Target, a DUF2442 domain-containing protein from a Pseudomonadota bacterium: MKLRIHHQELRFRLSAKDLDLLSSQKEIKEELKFSPTTKWTYSLKLSQSADQTGPELKATLPRIEMLLPEVQFQNWLQGPEIEWSYSQPEPELNILIEKDLK

Starting nanobody, numbered sequentially along its chain: QVQLVESGGGLVQPGGSLRLSCAASGIDIEDAMVGWYRQAPGKQRELVARSLSPTLLFYADSVKGRFTISRDNDKSTVYLQMNSLKPEDTAVYYCNITYRRDWDDRSYTSWGQGTQVTVSS

The predicted pose of the binder on its target:
């Protein structure tokens, strides 16, 4: 899984293997180690919460966690759209989840 | 330039089988999103099958268990195996490929011209 950070944009690029893993395991997680004792984690997780109306970001460093409603994820996965976009309004943050086509 | 050519259509009796092929040129299909659509006379084009990978396969409810999408990356060819064919499967079948060309981060979709499938006794 690739994460691009550019200004106020987070872009998660998922290969077919990443999409398989997320769909089957309900979570895909990556670590970035800066030192033996310092790391970030970034993850996508499928949620079945009835209260969740769209993608939700939980950015409590050192963790960046995207919660994706599973029905919306499956509809996007099965559909023709390459990108799934969500804009957090406050602070403004653009989030893109995309199929990583070659 | 990406070009898609469908083949393998024809006339078949109910319960029969056909294998459609979609030959792609100008593109590596390995990581492309590939699909099969069909259009019957007077109807809208509808999804039949889509593949993101060998294991991420999606089918219309009307064809589940009867049709199988696959690809051969070495031959740049997408297939649709159609079994237990019904008169309702009569349509022009189209393949498409969605891919990313060069460094502009945009996706592109190319369509074939179609192949006729007719299921009748």
């Amino acid at each position: 899984m690739k994460l691009r950070i550019h200004h106020q944009e987070l872009r998660f690029r998922l290969s077919a293997k990443d999409l398989d893993l997320l769909s089957s395991q309900k979570e895909i997680k990556e670590e970035l180690k800066f030192s033996p004792t310092t790391k970030w984690t970034y993850s996508l997780k499928l949620s079945q919460s009835a209260d969740q109306t769209g993608p939700e970001l939980k950015a409590t460093l050192p963790r960046i966690e995207m919660l994706l409603p599973e029905v919306q994820f499956q509809n996007w996965l099965q559909g023709p759209e390459i990108e799934w976009s969500y804009s957090q309004p406050e602070p403004e943050l653009n989030i893109l989840i995309e199929k990583d086509l070659k | 330039q990406v070009q898609l050519v469908e083949s393998g259509g024809g006339l078949v009796q109910p319960g029969g089988s056909l294998r459609l092929s979609c030959a792609a040129s100008g593109i590596d299909i390995e990581d492309a999103m590939v699909g099969w659509y069909r259009q019957a006379p007077g109807k809208q084009r509808e999804l039949v099958a889509r593949s993101l990978s060998p294991t991420l396969l999606f089918y219309a409810d009307s064809v589940k268990g009867r049709f199988t999408i696959s690809r051969d990356n070495d031959k740049s060819t997408v297939y649709l195996q159609m079994n237990s064919l019904k008169p309702e499967d009569t349509a022009v079948y189209y393949c498409n490929i969605t891919y990313r060309r060069d460094w502009d981060d945009r996706s592109y979709t190319s369509w074939g011209q179609g192949t006729q499938v007719t299921v009748s006794s």

All structures and changes in binding here come from computation, not measurement.

## Design 1

The starting nanobody, our first template, receives R50G, L52I, Y99P and S107L. In CDR2, Arg50 hydrogen-bonds to the target's Gln78 backbone and lies against Gly79 and Pro80, while Leu52 meets target Lys99. Tyr99 and Ser107 in CDR3 only graze the target.

Predicted binding deteriorates sharply, and no reliable pose emerges. Losing Arg50's contacts or distorting CDR3 with proline could each explain this.

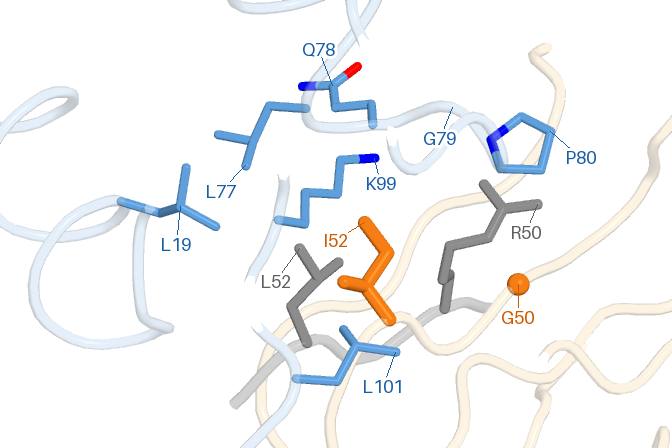
L52I and R50G near target Leu77 to Pro80 and Lys99, with old side chains gray, new ones orange and target residues blue. In every panel, a dashed line is a polar contact in that particular model; some don't hold up in repeat predictions, and the text doesn't count them.

## Design 2

The edits are V34L, D105S, R106P and Y108F. Of the old residues, only Asp105 in CDR3 has a steady contact, a salt bridge to target Arg4.

The variant is expected to keep the template's affinity and is not adopted. The bridge disappears while binder Trp103 engages target Arg13, possibly compensating.

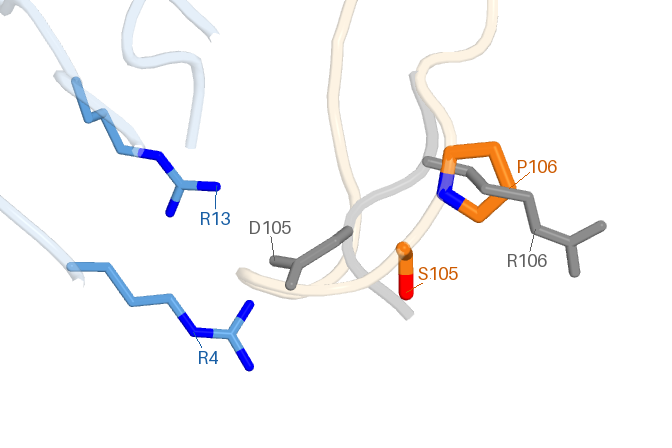
D105S and R106P with target Arg4 and Arg13.

## Design 3

M33F, F58T and Y99L span all three CDRs. Met33 rests on target Pro80, Phe58 covers Leu77 and Gln78, and Tyr99 brushes Leu101.

Compared with the template, this binder shows a large predicted loss of affinity and cannot be placed confidently. Crowding at position 33 or removing the ring at 58 may be responsible.

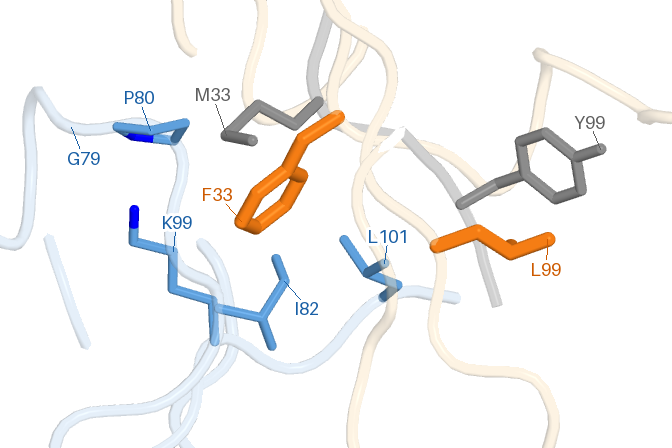
M33F and Y99L near target Pro80, Ile82 and Leu101.

## Design 4

R50E, L56N, F58T and R100V come together. Arg50 and Phe58 cover the target's Leu77–Pro80 stretch, and Leu56 meets its helix at Leu19 and Asp20. Arg100 in CDR3 pairs with target Glu98 and touches Leu101.

The modelled affinity trails the template's by far, with no dependable pose. Each edit alters a contacting side chain, so none can be singled out.

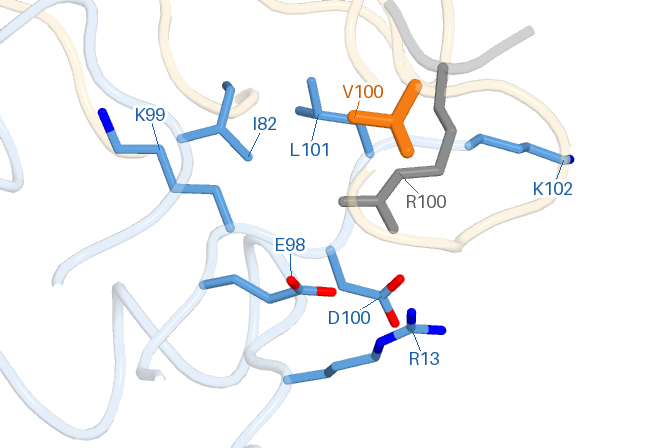
R100V laid onto the template's pose, near target Arg13, Glu98 and Leu101.

## Design 5

The edits are D31R, F58Y and T98S. Asp31 in CDR1 forms a salt bridge with target Lys102, Phe58 lies on Leu77 and Gln78, and Thr98 in CDR3 contacts Ile82 and Leu101.

Computed binding remains comparable, and the template stays. In a shifted pose, Arg31 faces the like-charged target Lys102 and Tyr58 only skims Gln78. New hydrogen bonds from binder Ser98 and Tyr37 to the target backbone may offset these costs.

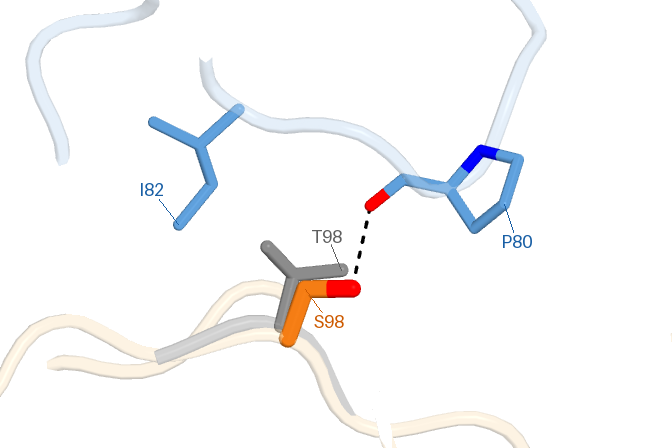
T98S beside target Pro80 and Ile82, with the template laid onto the new pose.

## Design 6

Y99W and D105S alter a light contact with target Leu101 and the salt bridge to Arg4, respectively.

The variant is predicted to match the template's affinity and is set aside. Trp99 stays peripheral and Ser105 makes no lasting contact, again suggesting that the bridge is dispensable.

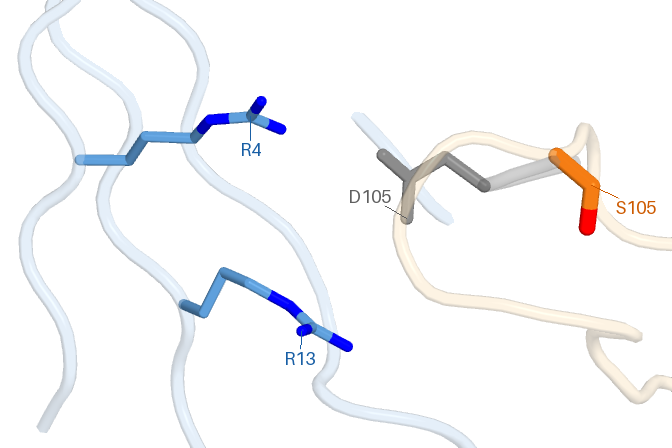
D105S with target Arg4 and Arg13.

## Design 7

D31I, L52I and T98I put an isoleucine in each CDR. Asp31 pairs with target Lys102, Leu52 touches Lys99, and Thr98 meets Ile82 and Leu101.

Relative to the template, this binder shows a predicted gain in affinity and becomes the new template. Ile98 sits on target Pro80 and Ile82, and binder Met33 extends its contacts to Lys99 and Leu101. Ile31 and Ile52 touch only lightly. Better nonpolar packing plausibly outweighs the lost polar contacts, though no edit is isolated.

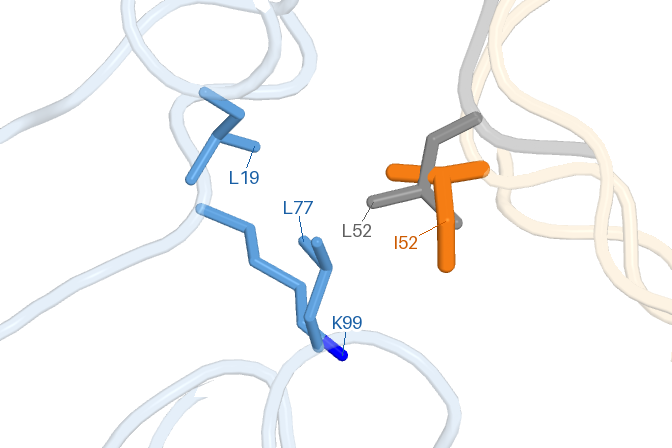
L52I among target Leu19, Leu77 and Lys99.

## Design 8

R50I and F58H change the two CDR2 residues covering target Leu77 to Pro80.

The predicted affinity falls far below the template's, and the pose is unresolved. Isoleucine cannot supply arginine's hydrogen bond, and histidine is more polar than phenylalanine. Either could loosen this patch.

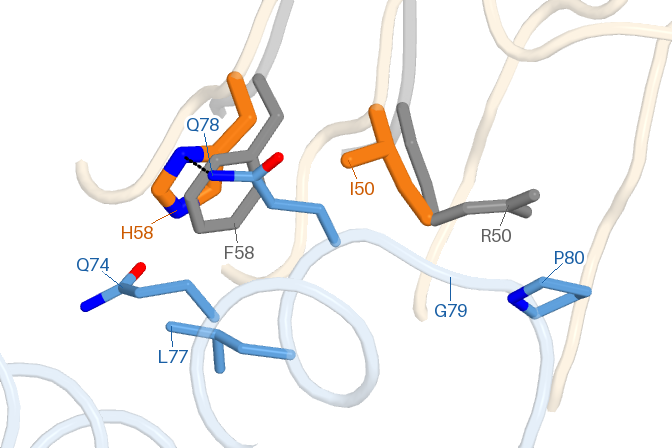
R50I and F58H beside target Leu77 to Pro80.

## Design 9

The edits are F58M, R100P and S107D. Phe58 contacts target Leu77 and Gln78, Arg100 now bridges Glu83 and Glu98, and Ser107 leans on Ile82.

Modelled binding deteriorates greatly, leaving no trustworthy pose. Removing a positive charge and adding a negative one near the target's glutamates is a likely contributor.

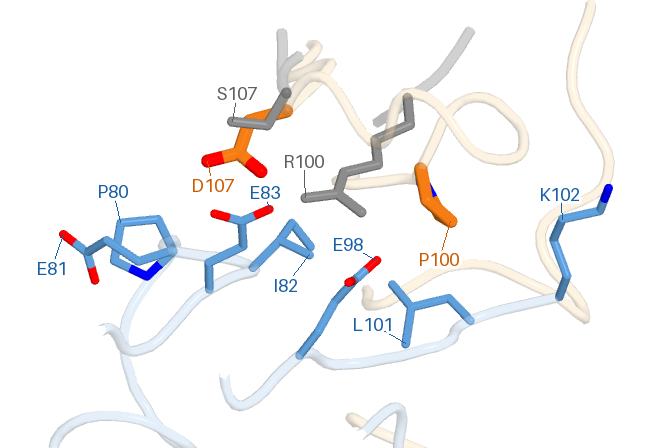
R100P and S107D near target Ile82, Glu83 and Glu98.

## Design 10

This design combines R50D, I52P, L56Y and R100Q. Arg50 holds the target's Gln78 backbone, Ile52 makes glancing contacts, Leu56 touches Leu19, and Arg100 pairs with both glutamates.

The variant is expected to lose much of its affinity. No convincing pose is found, so the cause is uncertain, but neither new residue at 50 or 100 offers arginine's charge or reach.

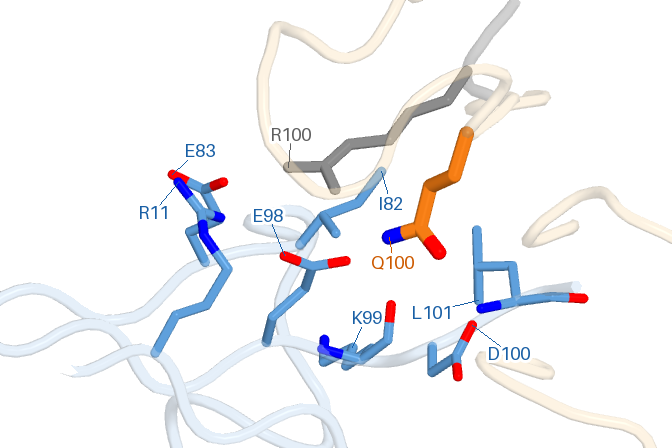
R100Q laid onto the template's pose, near target Ile82, Glu83 and Glu98.

## Design 11

The edits are L56V and R101Q. Leu56 rests against target Leu19, while binder Arg101 just reaches Lys102.

Against the template, this binder shows a computed loss of affinity. Val56 only grazes target Ala16 and Asp20, and Gln101 has no steady partner. Valine may be too short to reach Leu19.

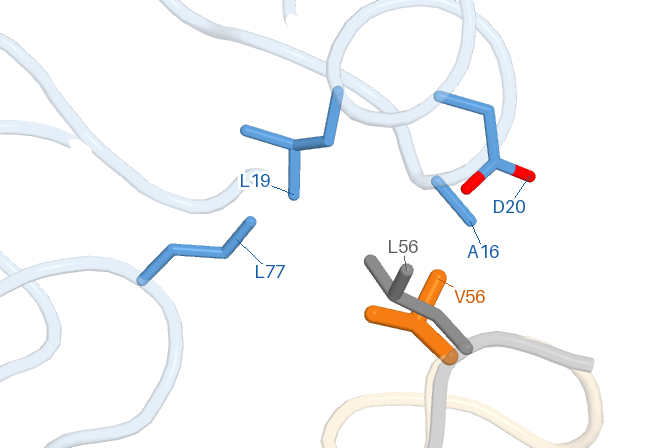
L56V near target Ala16, Leu19 and Asp20.

## Design 12

R100K and W103E both lie in CDR3. Arg100 bridges target Glu83 and Glu98 close to Arg11, while Trp103 has no stable contact.

The predicted affinity exceeds the template's, and both edits carry forward. Lys100 keeps both bridges and the contact with target Ile82, and Glu103 finds no partner. The contacts do not explain the gain.

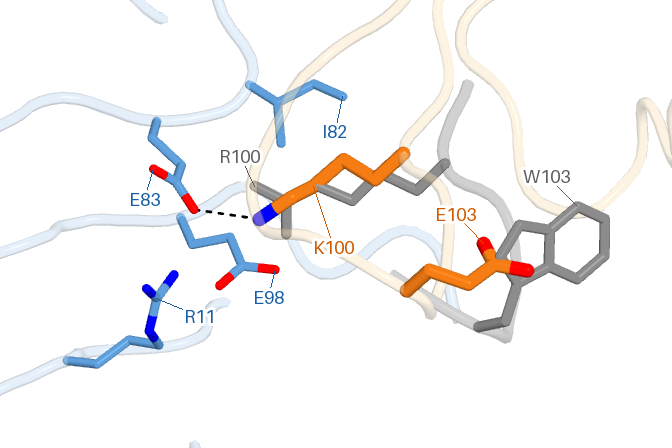
R100K and W103E with target Arg11, Ile82, Glu83 and Glu98.

## Design 13

The edits are I31W, R50T, I52K and K100H. Ile31 lies on target Leu101 and Lys102, Arg50 holds Gln78 to Pro80, Ile52 meets Lys99, and Lys100 bridges the glutamates.

Predicted binding deteriorates severely. The pose shifts, and His100 hydrogen-bonds to the target's Leu101 backbone, while Thr50 retains only Pro80. The new contacts apparently cannot replace the salt bridges and Arg50's hydrogen bond.

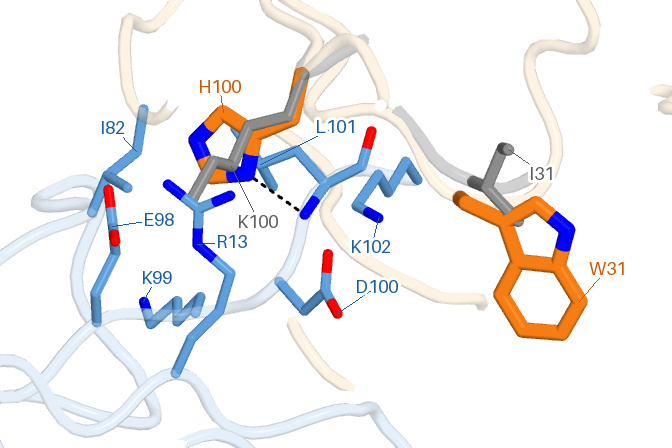
K100H and I31W near target Arg13, Leu101 and Lys102, with the template laid onto the new pose.

## Design 14

E30Q and S53T sit at the interface rim, where Glu30 brushes target Leu101 and Ser53 brushes Ala16.

The variant is expected to retain the template's affinity and is not kept. Thr53 settles against Ala16, and target Leu77 trades contact with binder Phe58 for Ile52. These small changes seem to balance.

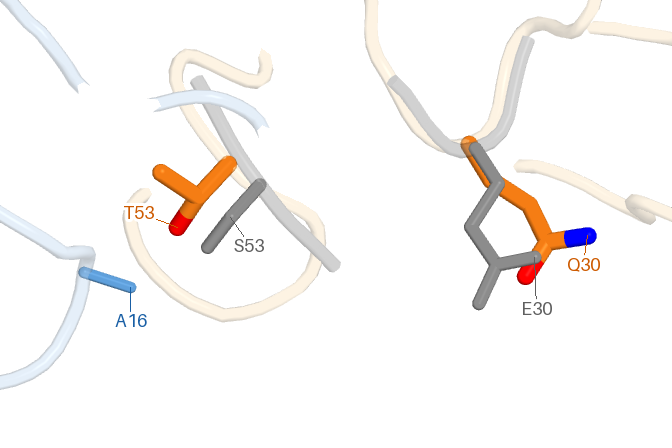
S53T and E30Q with target Ala16.

## Design 15

The edits are F58W, K100V and S107V. Phe58 covers target Leu77 and Gln78, Lys100 pairs with Glu83 and Glu98, and Ser107 skims Ile82.

Compared with the template, this binder shows a steep predicted loss of affinity. Trp58 hydrogen-bonds to target Gln78, and both valines find packing partners. However, Val100 cannot form salt bridges, which is probably the main cost.

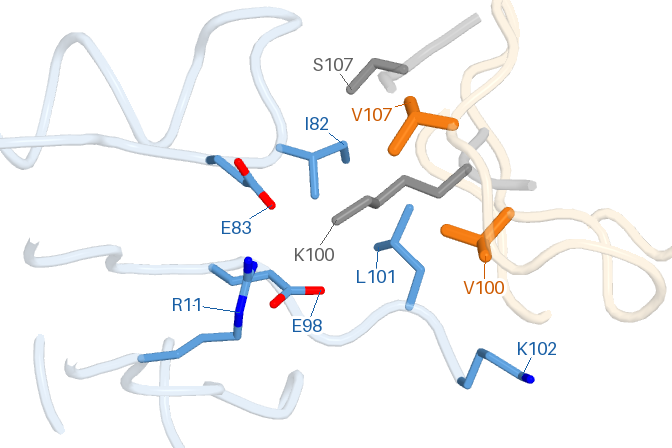
K100V and S107V near target Ile82, Glu83, Glu98 and Leu101.

## Design 16

This design carries E30S, V34L, Y99W and R101D. Glu30 and Tyr99 lightly touch target Leu101 and Ile82, respectively, while Val34 and Arg101 make no steady contact.

The computed affinity surpasses the template's, and all four edits are kept. The new residues remain peripheral, although binder Ile52 gains packing against target Leu77, and Lys100 against Glu98. An indirect effect on loop shape or charge is possible.

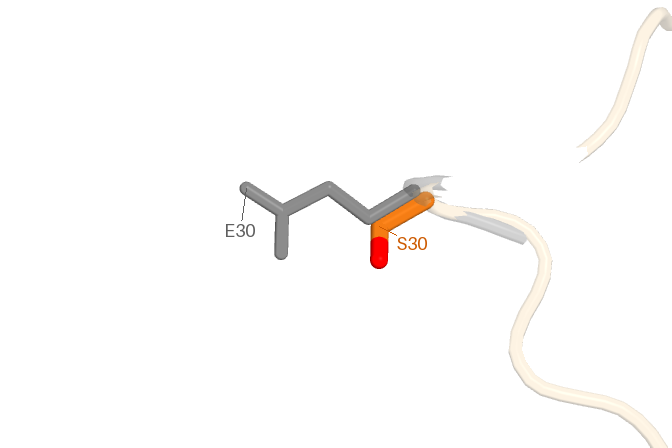
E30S, with no target residue close enough to draw.

## Design 17

The edits are I31S, L56Q, I98V and S107N. Ile31 touches target Lys102, Leu56 covers Ala16 and Leu19, Ile98 spans Pro80 and Ile82, and Ser107 grazes Ile82.

The variant is predicted to lose considerable affinity. Gln56 exchanges its nonpolar partners for a hydrogen bond to target Asp20, Val98 loses Pro80, and Ser31 makes only faint contact. Polar gains seem unable to repay the lost hydrophobic packing.

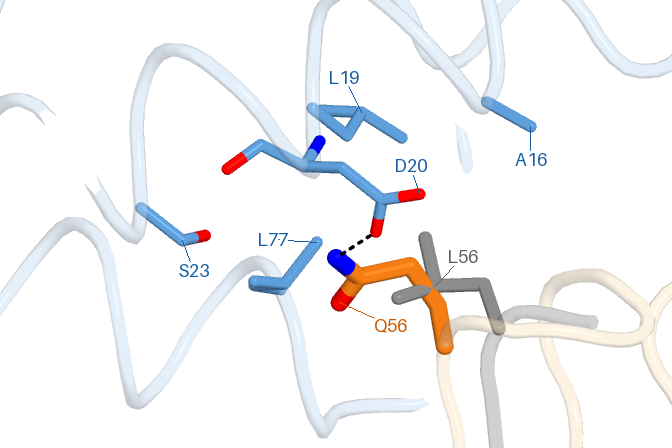
L56Q near target Ala16, Leu19 and Asp20.

## What the target wants

The best overall is design 16: QVQLVESGGGLVQPGGSLRLSCAASGIDISIAMLGWYRQAPGKQRELVARSISPTLLFYADSVKGRFTISRDNDKSTVYLQMNSLKPEDTAVYYCNIIWKDDEDDRSYTSWGQGTQVTVSS

It carries E30S, D31I, V34L, L52I, T98I, Y99W, R100K, R101D and W103E. Its predicted binding is far better than the starting nanobody's, and its interface is modelled with moderate confidence.

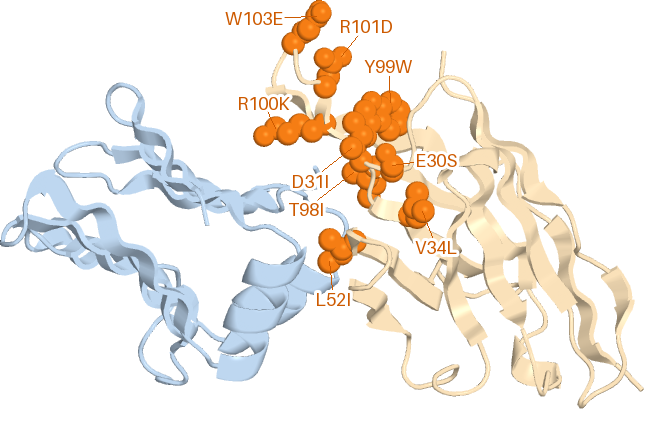
The final complex, with the target pale blue, the binder pale orange and side chains that differ from the start as orange spheres.

The predictions favor two positive anchors on the binder: arginine at 50, hydrogen-bonding to the backbone of target Gln78 and Gly79, and lysine or arginine at 100, pairing with Glu83 and Glu98. Every design that gives up either fares far worse, although always alongside other edits.

Around these anchors, they favor nonpolar side chains. Binder Met33 and Ile98 cover target Pro80, Ile52 meets Leu77 and Lys99, and Leu56 reaches Ala16 and Leu19. Phenylalanine suits position 58, and tyrosine appears tolerable there.

Binder positions 30, 53 and 105 seem more permissive. The predictions argue against removing either anchor's charge, shortening Leu56, or trading nonpolar packing for extra hydrogen bonds.